A helical protein surface that mixes oily side chains with acidic and basic ones poses a problem of balance. A binder has to shield nonpolar groups from water while giving any charge it covers a suitable partner. Here the surface belongs to DNA polymerase III subunit alpha from Vibrio (the sequence may be one domain of it), and the binder is a 116-residue nanobody.

Target sequence: MKEYTLDDARAVADDLSDISLFLSFTSCRENEELQVIIWERLQSQIDHLQTLLLLIKMQSALKVEQDNQALN

Starting nanobody: EVQLVESGGGQVETGGSLRLSCQASGSISIFRVLAWFRQRPGKEREFVATILKSGDSTTYGSSVKGRFTISRDNAKSTVYLQMNSLKPEDTAVYYCYAVNSSYDSWGQGTQVTVSS

Here is the predicted structure of the unmutated complex.
Amino acid sequence: MKEYTLDDARAVADDLSDISLFLSFTSCRENEELQVIIWERLQSQIDHLQTLLLLIKMQSALKVEQDNQALN
Amino acid sequence: EVQLVESGGGQVETGGSLRLSCQASGSISIFRVLAWFRQRPGKEREFVATILKSGDSTTYGSSVKGRFTISRDNAKSTVYLQMNSLKPEDTAVYYCYAVNSSYDSWGQGTQVTVSS
């Protein structure tokens, strides 16, 4: 099982921040094709972040269970 | 403000390749968005490609996807556009573009001419 980390989630959040910044400039807002592409990426990265956070939560619960077993 | 200077434009035959460079006067690591736009004869400036600082995520305009590749080299303070399988419709002035938290900046442009 691949291990997901908070660094993976941080990378997605940083990408969202960059997308948001680009959207704030007229070079992006006034270009119709770019607008469609950037909004689609924004939505995709939000979905990706939500999935990563869920996976990290599940991995943390499994890790705690494994650590308790090792201590015994 | 950081200056951007494009180079590598010129004339090439249909099917050929060119690599454009955009040299920044300072570190490009401050820019969160780097992009290429172009202006074809008689047309408005249009989006070509962008690379976001985080994750090196790239996005392309539909007319160039699969043929063009944007990349960056932070050590050289340079953004690249590799253009393959060039067509006469790619004839344009190509502009480098960069955004940081405070401002955006445009290069002066470099001419690319694709002959039949």

All structures are computer models, and all effects on binding are predicted from them rather than measured. Residues are numbered sequentially along each chain, not by an antibody convention. Each candidate is compared with the parent, the best design up to that point.

## Leu52Ser

The binder's Leu52 lies in the CDR2 loop, with uncertain contacts because the starting design cannot be placed reliably on the target. If the Leu52Ser candidate were built, would it bind better than the parent?

Probably not; it is predicted to fall short. Its placement is also unreliable, so no contacts can explain the decline.

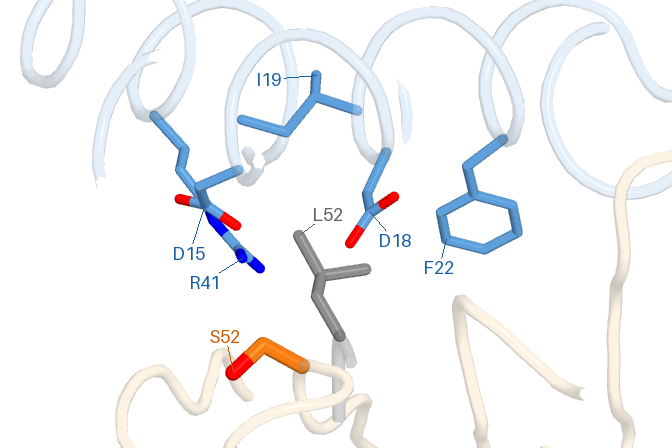
Leu52Ser with target Asp18, Ile19 and Phe22, showing the old side chain in gray, the new one in orange and target residues in blue. Dashes in these pictures mark polar contacts in a single prediction; the text goes by what most predictions agree on, which may be fewer bonds.

## Leu52Phe

The same leucine, its partners still unknown, now becomes aromatic. How does predicted affinity respond to Leu52Phe?

It rises sharply, and this candidate becomes the parent. The binder takes up a well-defined position, with Phe52 against target Asp18, Ile19, Phe22 and Ile38. A broad, rigid ring probably fills this largely nonpolar patch better than leucine or serine can.

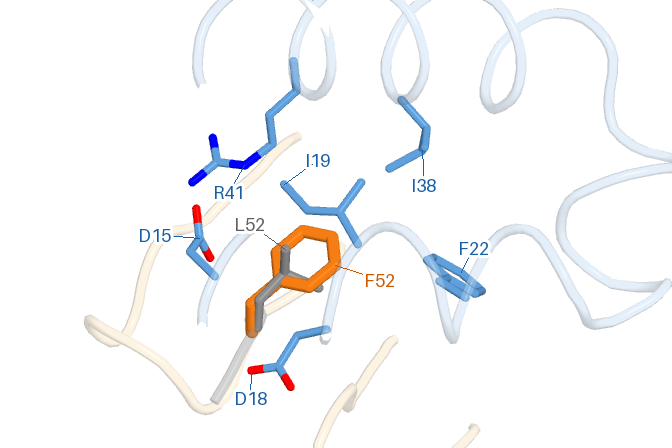
Leu52Phe with target Asp18, Ile19, Phe22 and Ile38.

## Thr59Glu

The binder's Thr59, in CDR2, rests on target Ile37. Is binding expected to be tighter or looser after Thr59Glu?

Tighter, in the model, and the change is kept. Glu59 still touches Ile37 and also reaches target Arg41 to form a salt bridge. That pairing of opposite charges probably outweighs some lost packing between binder Arg32 and target Asp18.

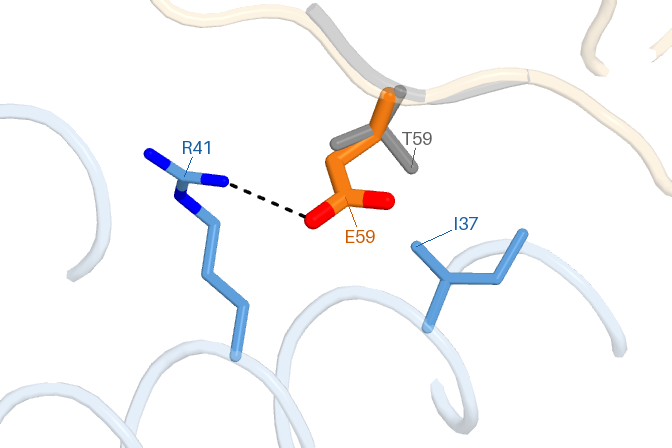
Thr59Glu with target Ile37 and Arg41.

## Arg32Tyr

In CDR1, the binder's Arg32 forms a salt bridge with target Asp18, lies against Leu21, and hydrogen-bonds to the side chain and backbone of Ser17. Does Arg32Tyr leave predicted affinity intact?

No, predicted affinity drops steeply, and the binder can no longer be placed with confidence. A neutral, rigid tyrosine presumably cannot replace arginine's charge and its spread of hydrogen-bond donors.

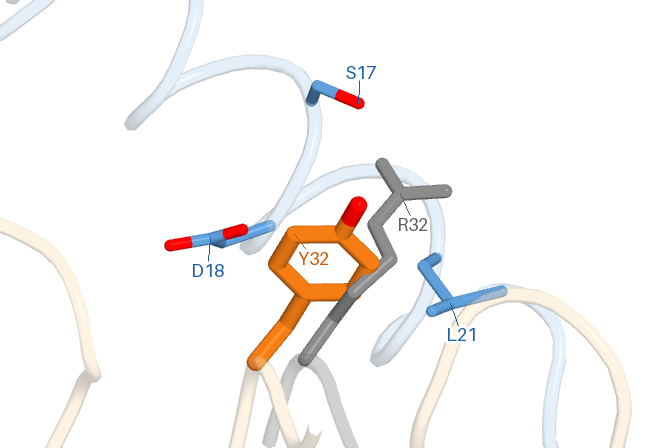
Arg32Tyr with target Ser17, Asp18 and Leu21.

## Tyr103His

The binder's Tyr103, in CDR3, only grazes target Phe25. Suppose Tyr103His is introduced: what happens to binding?

Little change is predicted, and the parent stays. Histidine brushes Phe25 just as lightly, while binder Phe37 gains contact with target Phe22. Position 103 seems too peripheral for this exchange of rings to matter.

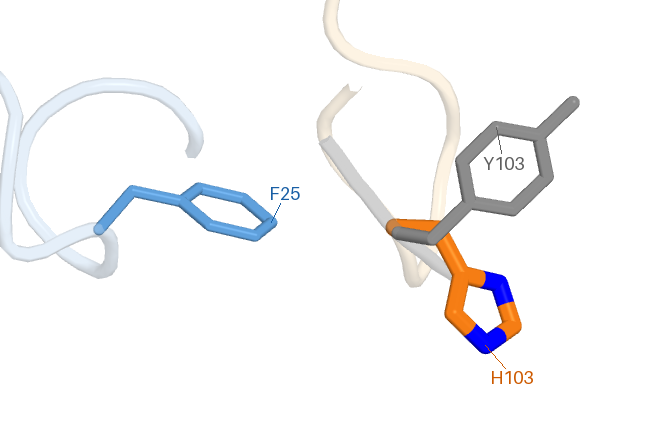
Tyr103His with target Phe25.

## Asp104Arg

Next along CDR3, the binder's Asp104 sits against target Phe25. Would a candidate carrying Asp104Arg outdo the parent?

Probably not; its computed binding is weaker. Arginine also sits against Phe25, so the contacts leave the decline unexplained. Either the reversed charge or the added bulk could be responsible.

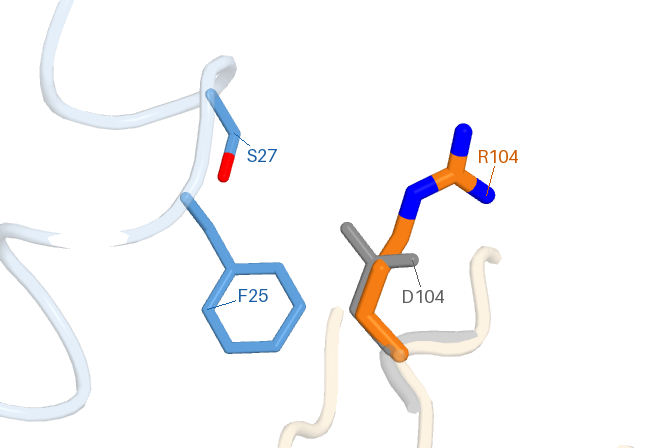
Asp104Arg with target Phe25 and Ser27.

## Glu59Tyr

The binder's Glu59 touches target Ile37 and Arg41, pairing its charge with the latter. What does Glu59Tyr do to predicted affinity?

It falls a long way. Tyrosine touches both residues, but a hydrogen bond to Arg41 replaces the salt bridge. Binder Phe37, Thr50 and Ser57 also lose their respective contacts with target Leu34, Phe22 and Asp15. The negative charge appears valuable here, and the bulky ring may disturb the wider fit.

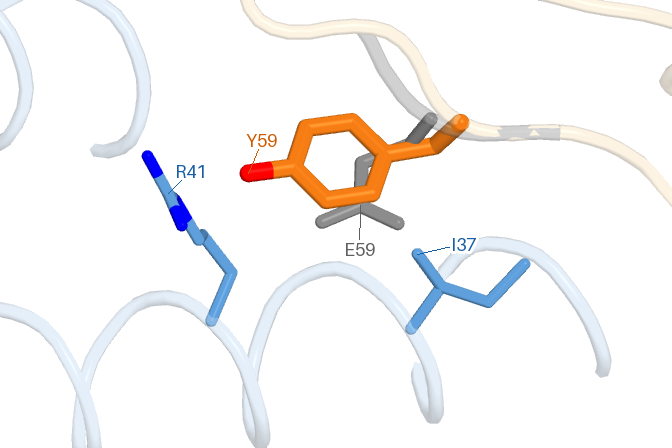
Glu59Tyr with target Ile37 and Arg41.

## Val33Gln

The binder's Val33, in CDR1, meets the ring of target Phe22. Should binding be tighter or looser after Val33Gln?

Much looser, by prediction, and no dependable arrangement of the complex emerges. Glutamine is longer and more polar than valine, and probably suits this nonpolar contact poorly.

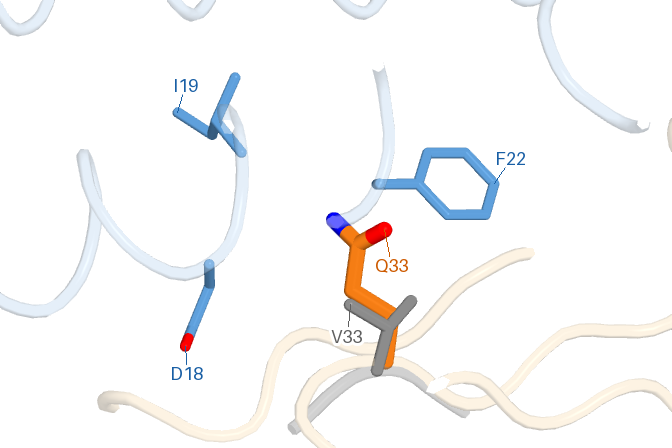
Val33Gln with target Asp18, Ile19 and Phe22.

## Asp104Leu

The binder's Asp104, which contacts target Phe25, now takes a nonpolar side chain of similar shape. Does affinity survive Asp104Leu intact?

No, computed affinity drops heavily. Leucine keeps the Phe25 contact, but binder Trp106 parts from target Ser27, which may account for some of the loss. An aromatic neighbor does not guarantee that a greasier residue will help.

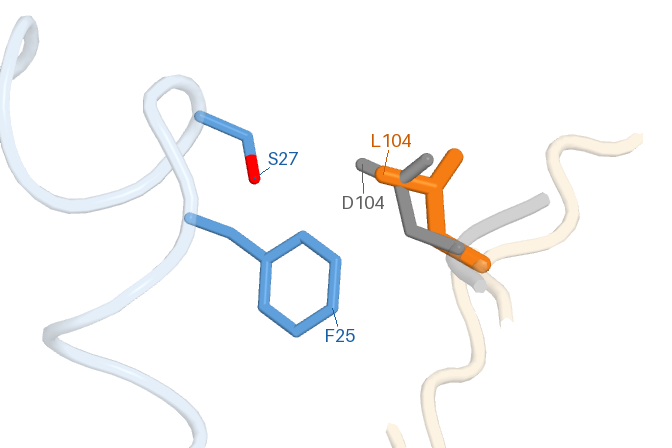
Asp104Leu with target Phe25 and Ser27.

## Phe52Ala

The binder's Phe52 nestles among target Asp18, Ile19, Phe22 and Ile38. If Phe52Ala is introduced, what becomes of binding?

It is predicted to weaken greatly, and the binder's position becomes uncertain again. Of the four residues tried here, only phenylalanine gives a well-defined complex, which suggests that its ring anchors the interface.

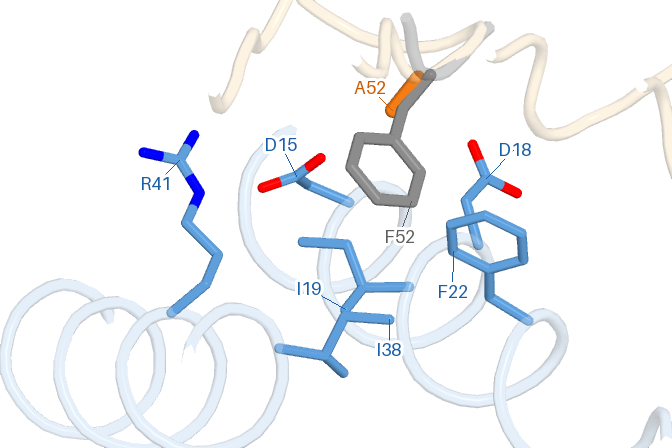
Phe52Ala with target Asp18, Ile19, Phe22 and Ile38.

## Ser54Asp

In CDR2, the binder's Ser54 touches target Asp14 and Asp15, and its backbone hydrogen-bonds to Asp18. Assuming Ser54Asp were built, would it beat the parent at binding?

Probably not; it is predicted to fall far short. The new carboxylate lies close to those of target Asp14 and Asp18, making repulsion the likely cause. An added contact between binder Val33 and target Asp18 does not compensate.

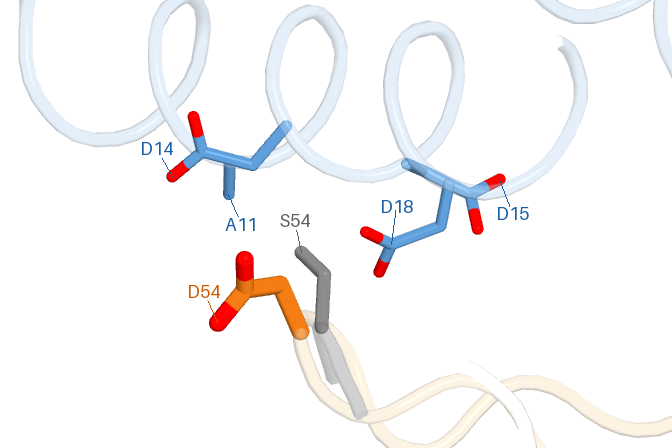
Ser54Asp with target Asp14, Asp15 and Asp18.

## Arg32Ser

The binder's Arg32 engages target Ser17, Asp18 and Leu21. How does Arg32Ser affect predicted affinity?

It falls. Serine touches and hydrogen-bonds to Asp18, but gives up the salt bridge and the contacts with Ser17 and Leu21. Elsewhere, binder Phe52 meets target Arg41, and binder Ser57 loses its hydrogen bond to target Asp15. Serine may cost less than tyrosine because it is easier to accommodate, though neither supplies arginine's charge.

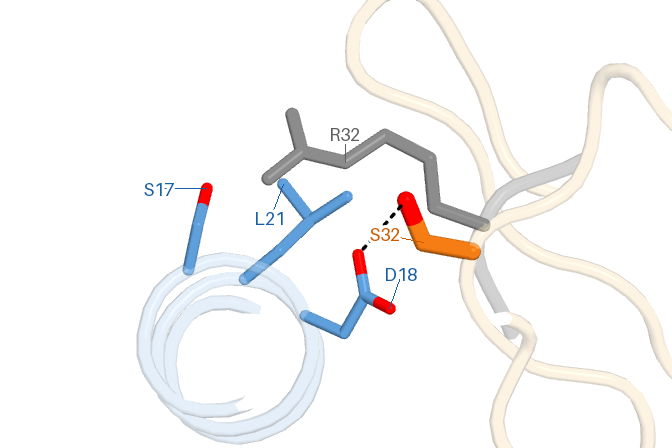
Arg32Ser with target Ser17, Asp18 and Leu21.

## Val33Asn

The binder's Val33, lying against target Phe22, now becomes a short amide. Tighter or looser binding after Val33Asn?

Far looser, the model predicts. Yet asparagine still touches Phe22 and adds a hydrogen bond to the backbone of target Asp18, while binder Phe37 and Phe52 reach target Asn31 and Arg41, respectively. These contacts do not explain the loss. As with glutamine, pulling an amide out of water may cost more than the site repays.

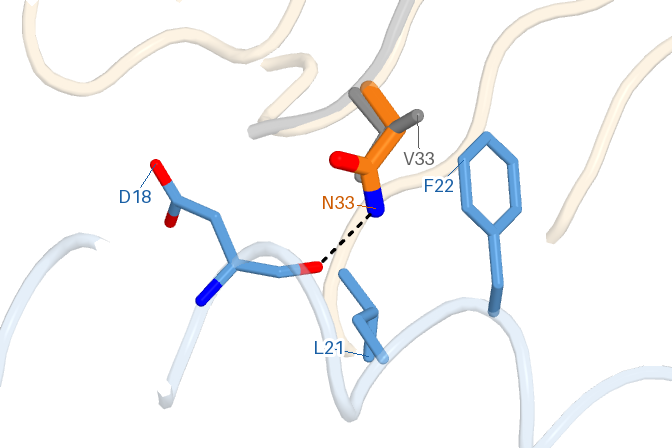
Val33Asn with target Asp18, Leu21 and Phe22.

## Ser54Tyr

The binder's Ser54 lies against target Asp14 and Asp15, with its backbone hydrogen-bonded to Asp18. Does Ser54Tyr leave affinity where it is?

No, predicted affinity increases, and the change is carried forward. Tyrosine contacts target Ala11, Val12, Asp15 and Gln45 and hydrogen-bonds to His48, although the backbone bond to Asp18 goes. The ring probably helps by covering new surface without bringing a negative charge to this acidic stretch.

The surrounding fit shifts too. Binder Phe52 trades target Asp18 and Ile19 for Arg41, binder Arg32 and Val33 settle against Asp18, and binder Thr50 leaves target Phe22.

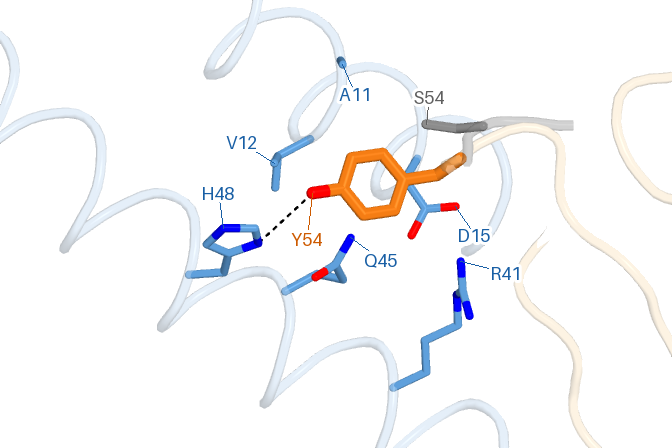
Ser54Tyr, with the old binder overlaid on the new pose, beside target Ala11, Val12, Asp15, Gln45 and His48.

## Tyr97Trp

In CDR3, the binder's Tyr97 contacts target Phe22 and Ser27 and hydrogen-bonds to the serine. Suppose Tyr97Trp is made: how does binding fare?

It is expected to stay about the same, so the parent keeps tyrosine. Tryptophan loses the hydrogen bond but touches target Phe25 as well as both former partners, and binder Thr50 returns to Phe22. The extra packing may roughly offset the missing bond.

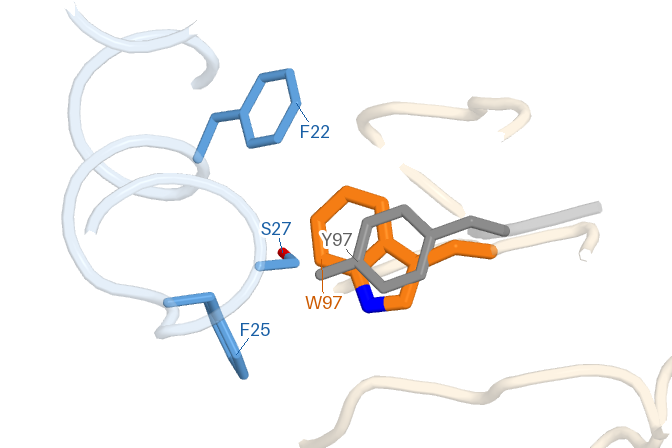
Tyr97Trp with target Phe22, Phe25 and Ser27.

## Val99Ala

The binder's Val99, also in CDR3, touches target Leu21 and Phe25. Would Val99Ala, once built, bind better than the parent?

Probably not; its predicted binding is much weaker. Alanine reaches Phe25 but not Leu21. Binder Phe52 shifts from target Arg41 back to Asp18 and Ile19, and binder Tyr54 loses target Val12, among other adjustments. Valine's branches likely fill a nonpolar space that alanine leaves open.

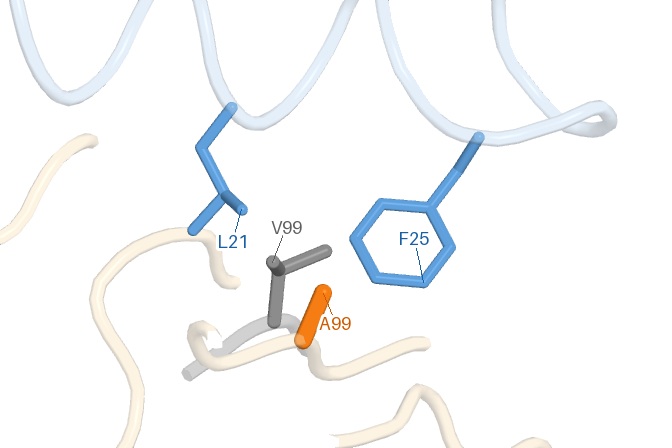
Val99Ala with target Leu21 and Phe25.

## Ser101Glu

The binder's Ser101, in CDR3, makes only glancing contact with target Leu21. What change in predicted affinity follows Ser101Glu?

It falls. Glutamate hardly reaches Leu21 either, so the local contact offers no explanation. Farther away, binder Arg32 and Val33 lose packing against target Asp18, and binder Phe52 again exchanges target Arg41 for Asp18 and Ile19. An extra negative charge may be unwelcome near an already acidic target.

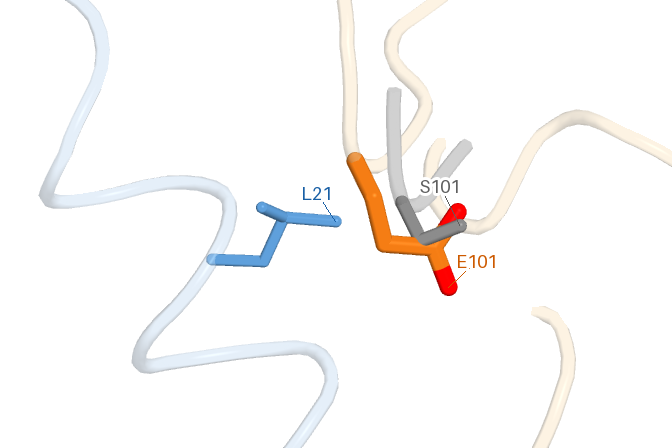
Ser101Glu with target Leu21.

## Asp104Thr

The binder's Asp104, still against target Phe25, now becomes a small, neutral, polar residue. Is binding tighter or looser after Asp104Thr?

Much looser, as computed. Threonine keeps the Phe25 contact, while binder Thr50 gains target Phe22 and binder Val33 loses target Asp18. None of this clearly explains so large a drop. Since arginine, leucine and threonine all do worse, aspartate may help to hold CDR3 in shape.

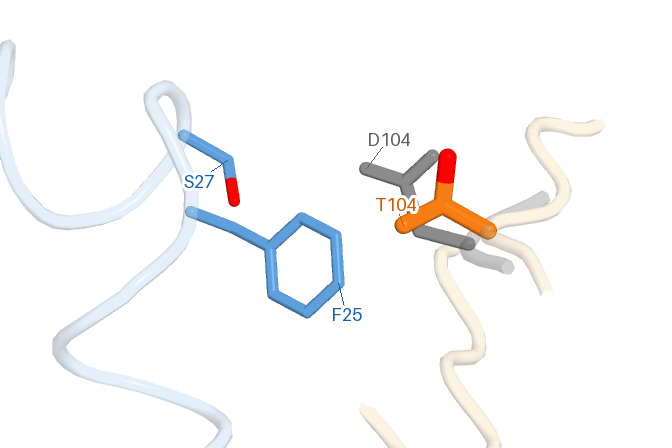
Asp104Thr with target Phe25 and Ser27.

## What the target wants

The best design overall is Leu52Phe/Ser54Tyr/Thr59Glu. It is predicted to bind far better than the starting nanobody, and its interface is modelled with confidence.

Final sequence: EVQLVESGGGQVETGGSLRLSCQASGSISIFRVLAWFRQRPGKEREFVATIFKYGDSTEYGSSVKGRFTISRDNAKSTVYLQMNSLKPEDTAVYYCYAVNSSYDSWGQGTQVTVSS

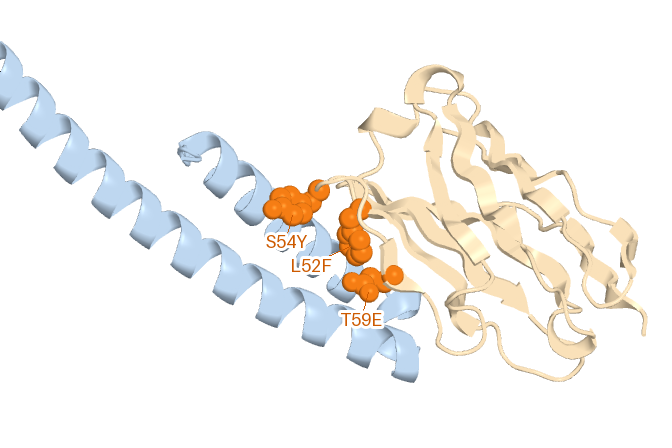
The whole final complex, with the target in pale blue, the binder in pale orange and the side chains that differ from the start as orange spheres.

The predictions favor a nonpolar center around target Phe22. The binder's Phe52 supplies a large ring there, joined by compact Val33 and aromatic Tyr97, for which tryptophan serves about equally well. Alongside, binder Val99 spans target Leu21 and Phe25. The framework also takes part, with Phe37 and Phe47 on target Leu34, Ser62 hydrogen-bonded to target Glu33 and Trp106 on target Ser27, although no candidate tests these positions.

Around that center, the predictions favor complementary charges: binder Arg32 for target Asp18, and binder Glu59 for target Arg41. They also favor tyrosine at binder position 54, reaching target Ala11, Val12 and His48, and aspartate at 104, for reasons the contacts do not reveal. Position 103 accepts either tyrosine or histidine.

The binder changes they disfavor are small side chains at 52 or 99, amides at 33, acids at 54 or 101, and the loss of either salt bridge. Keeping or adding a contact is not enough in these models, where each side chain also seems to need the size, polarity and charge that suit its part of the target.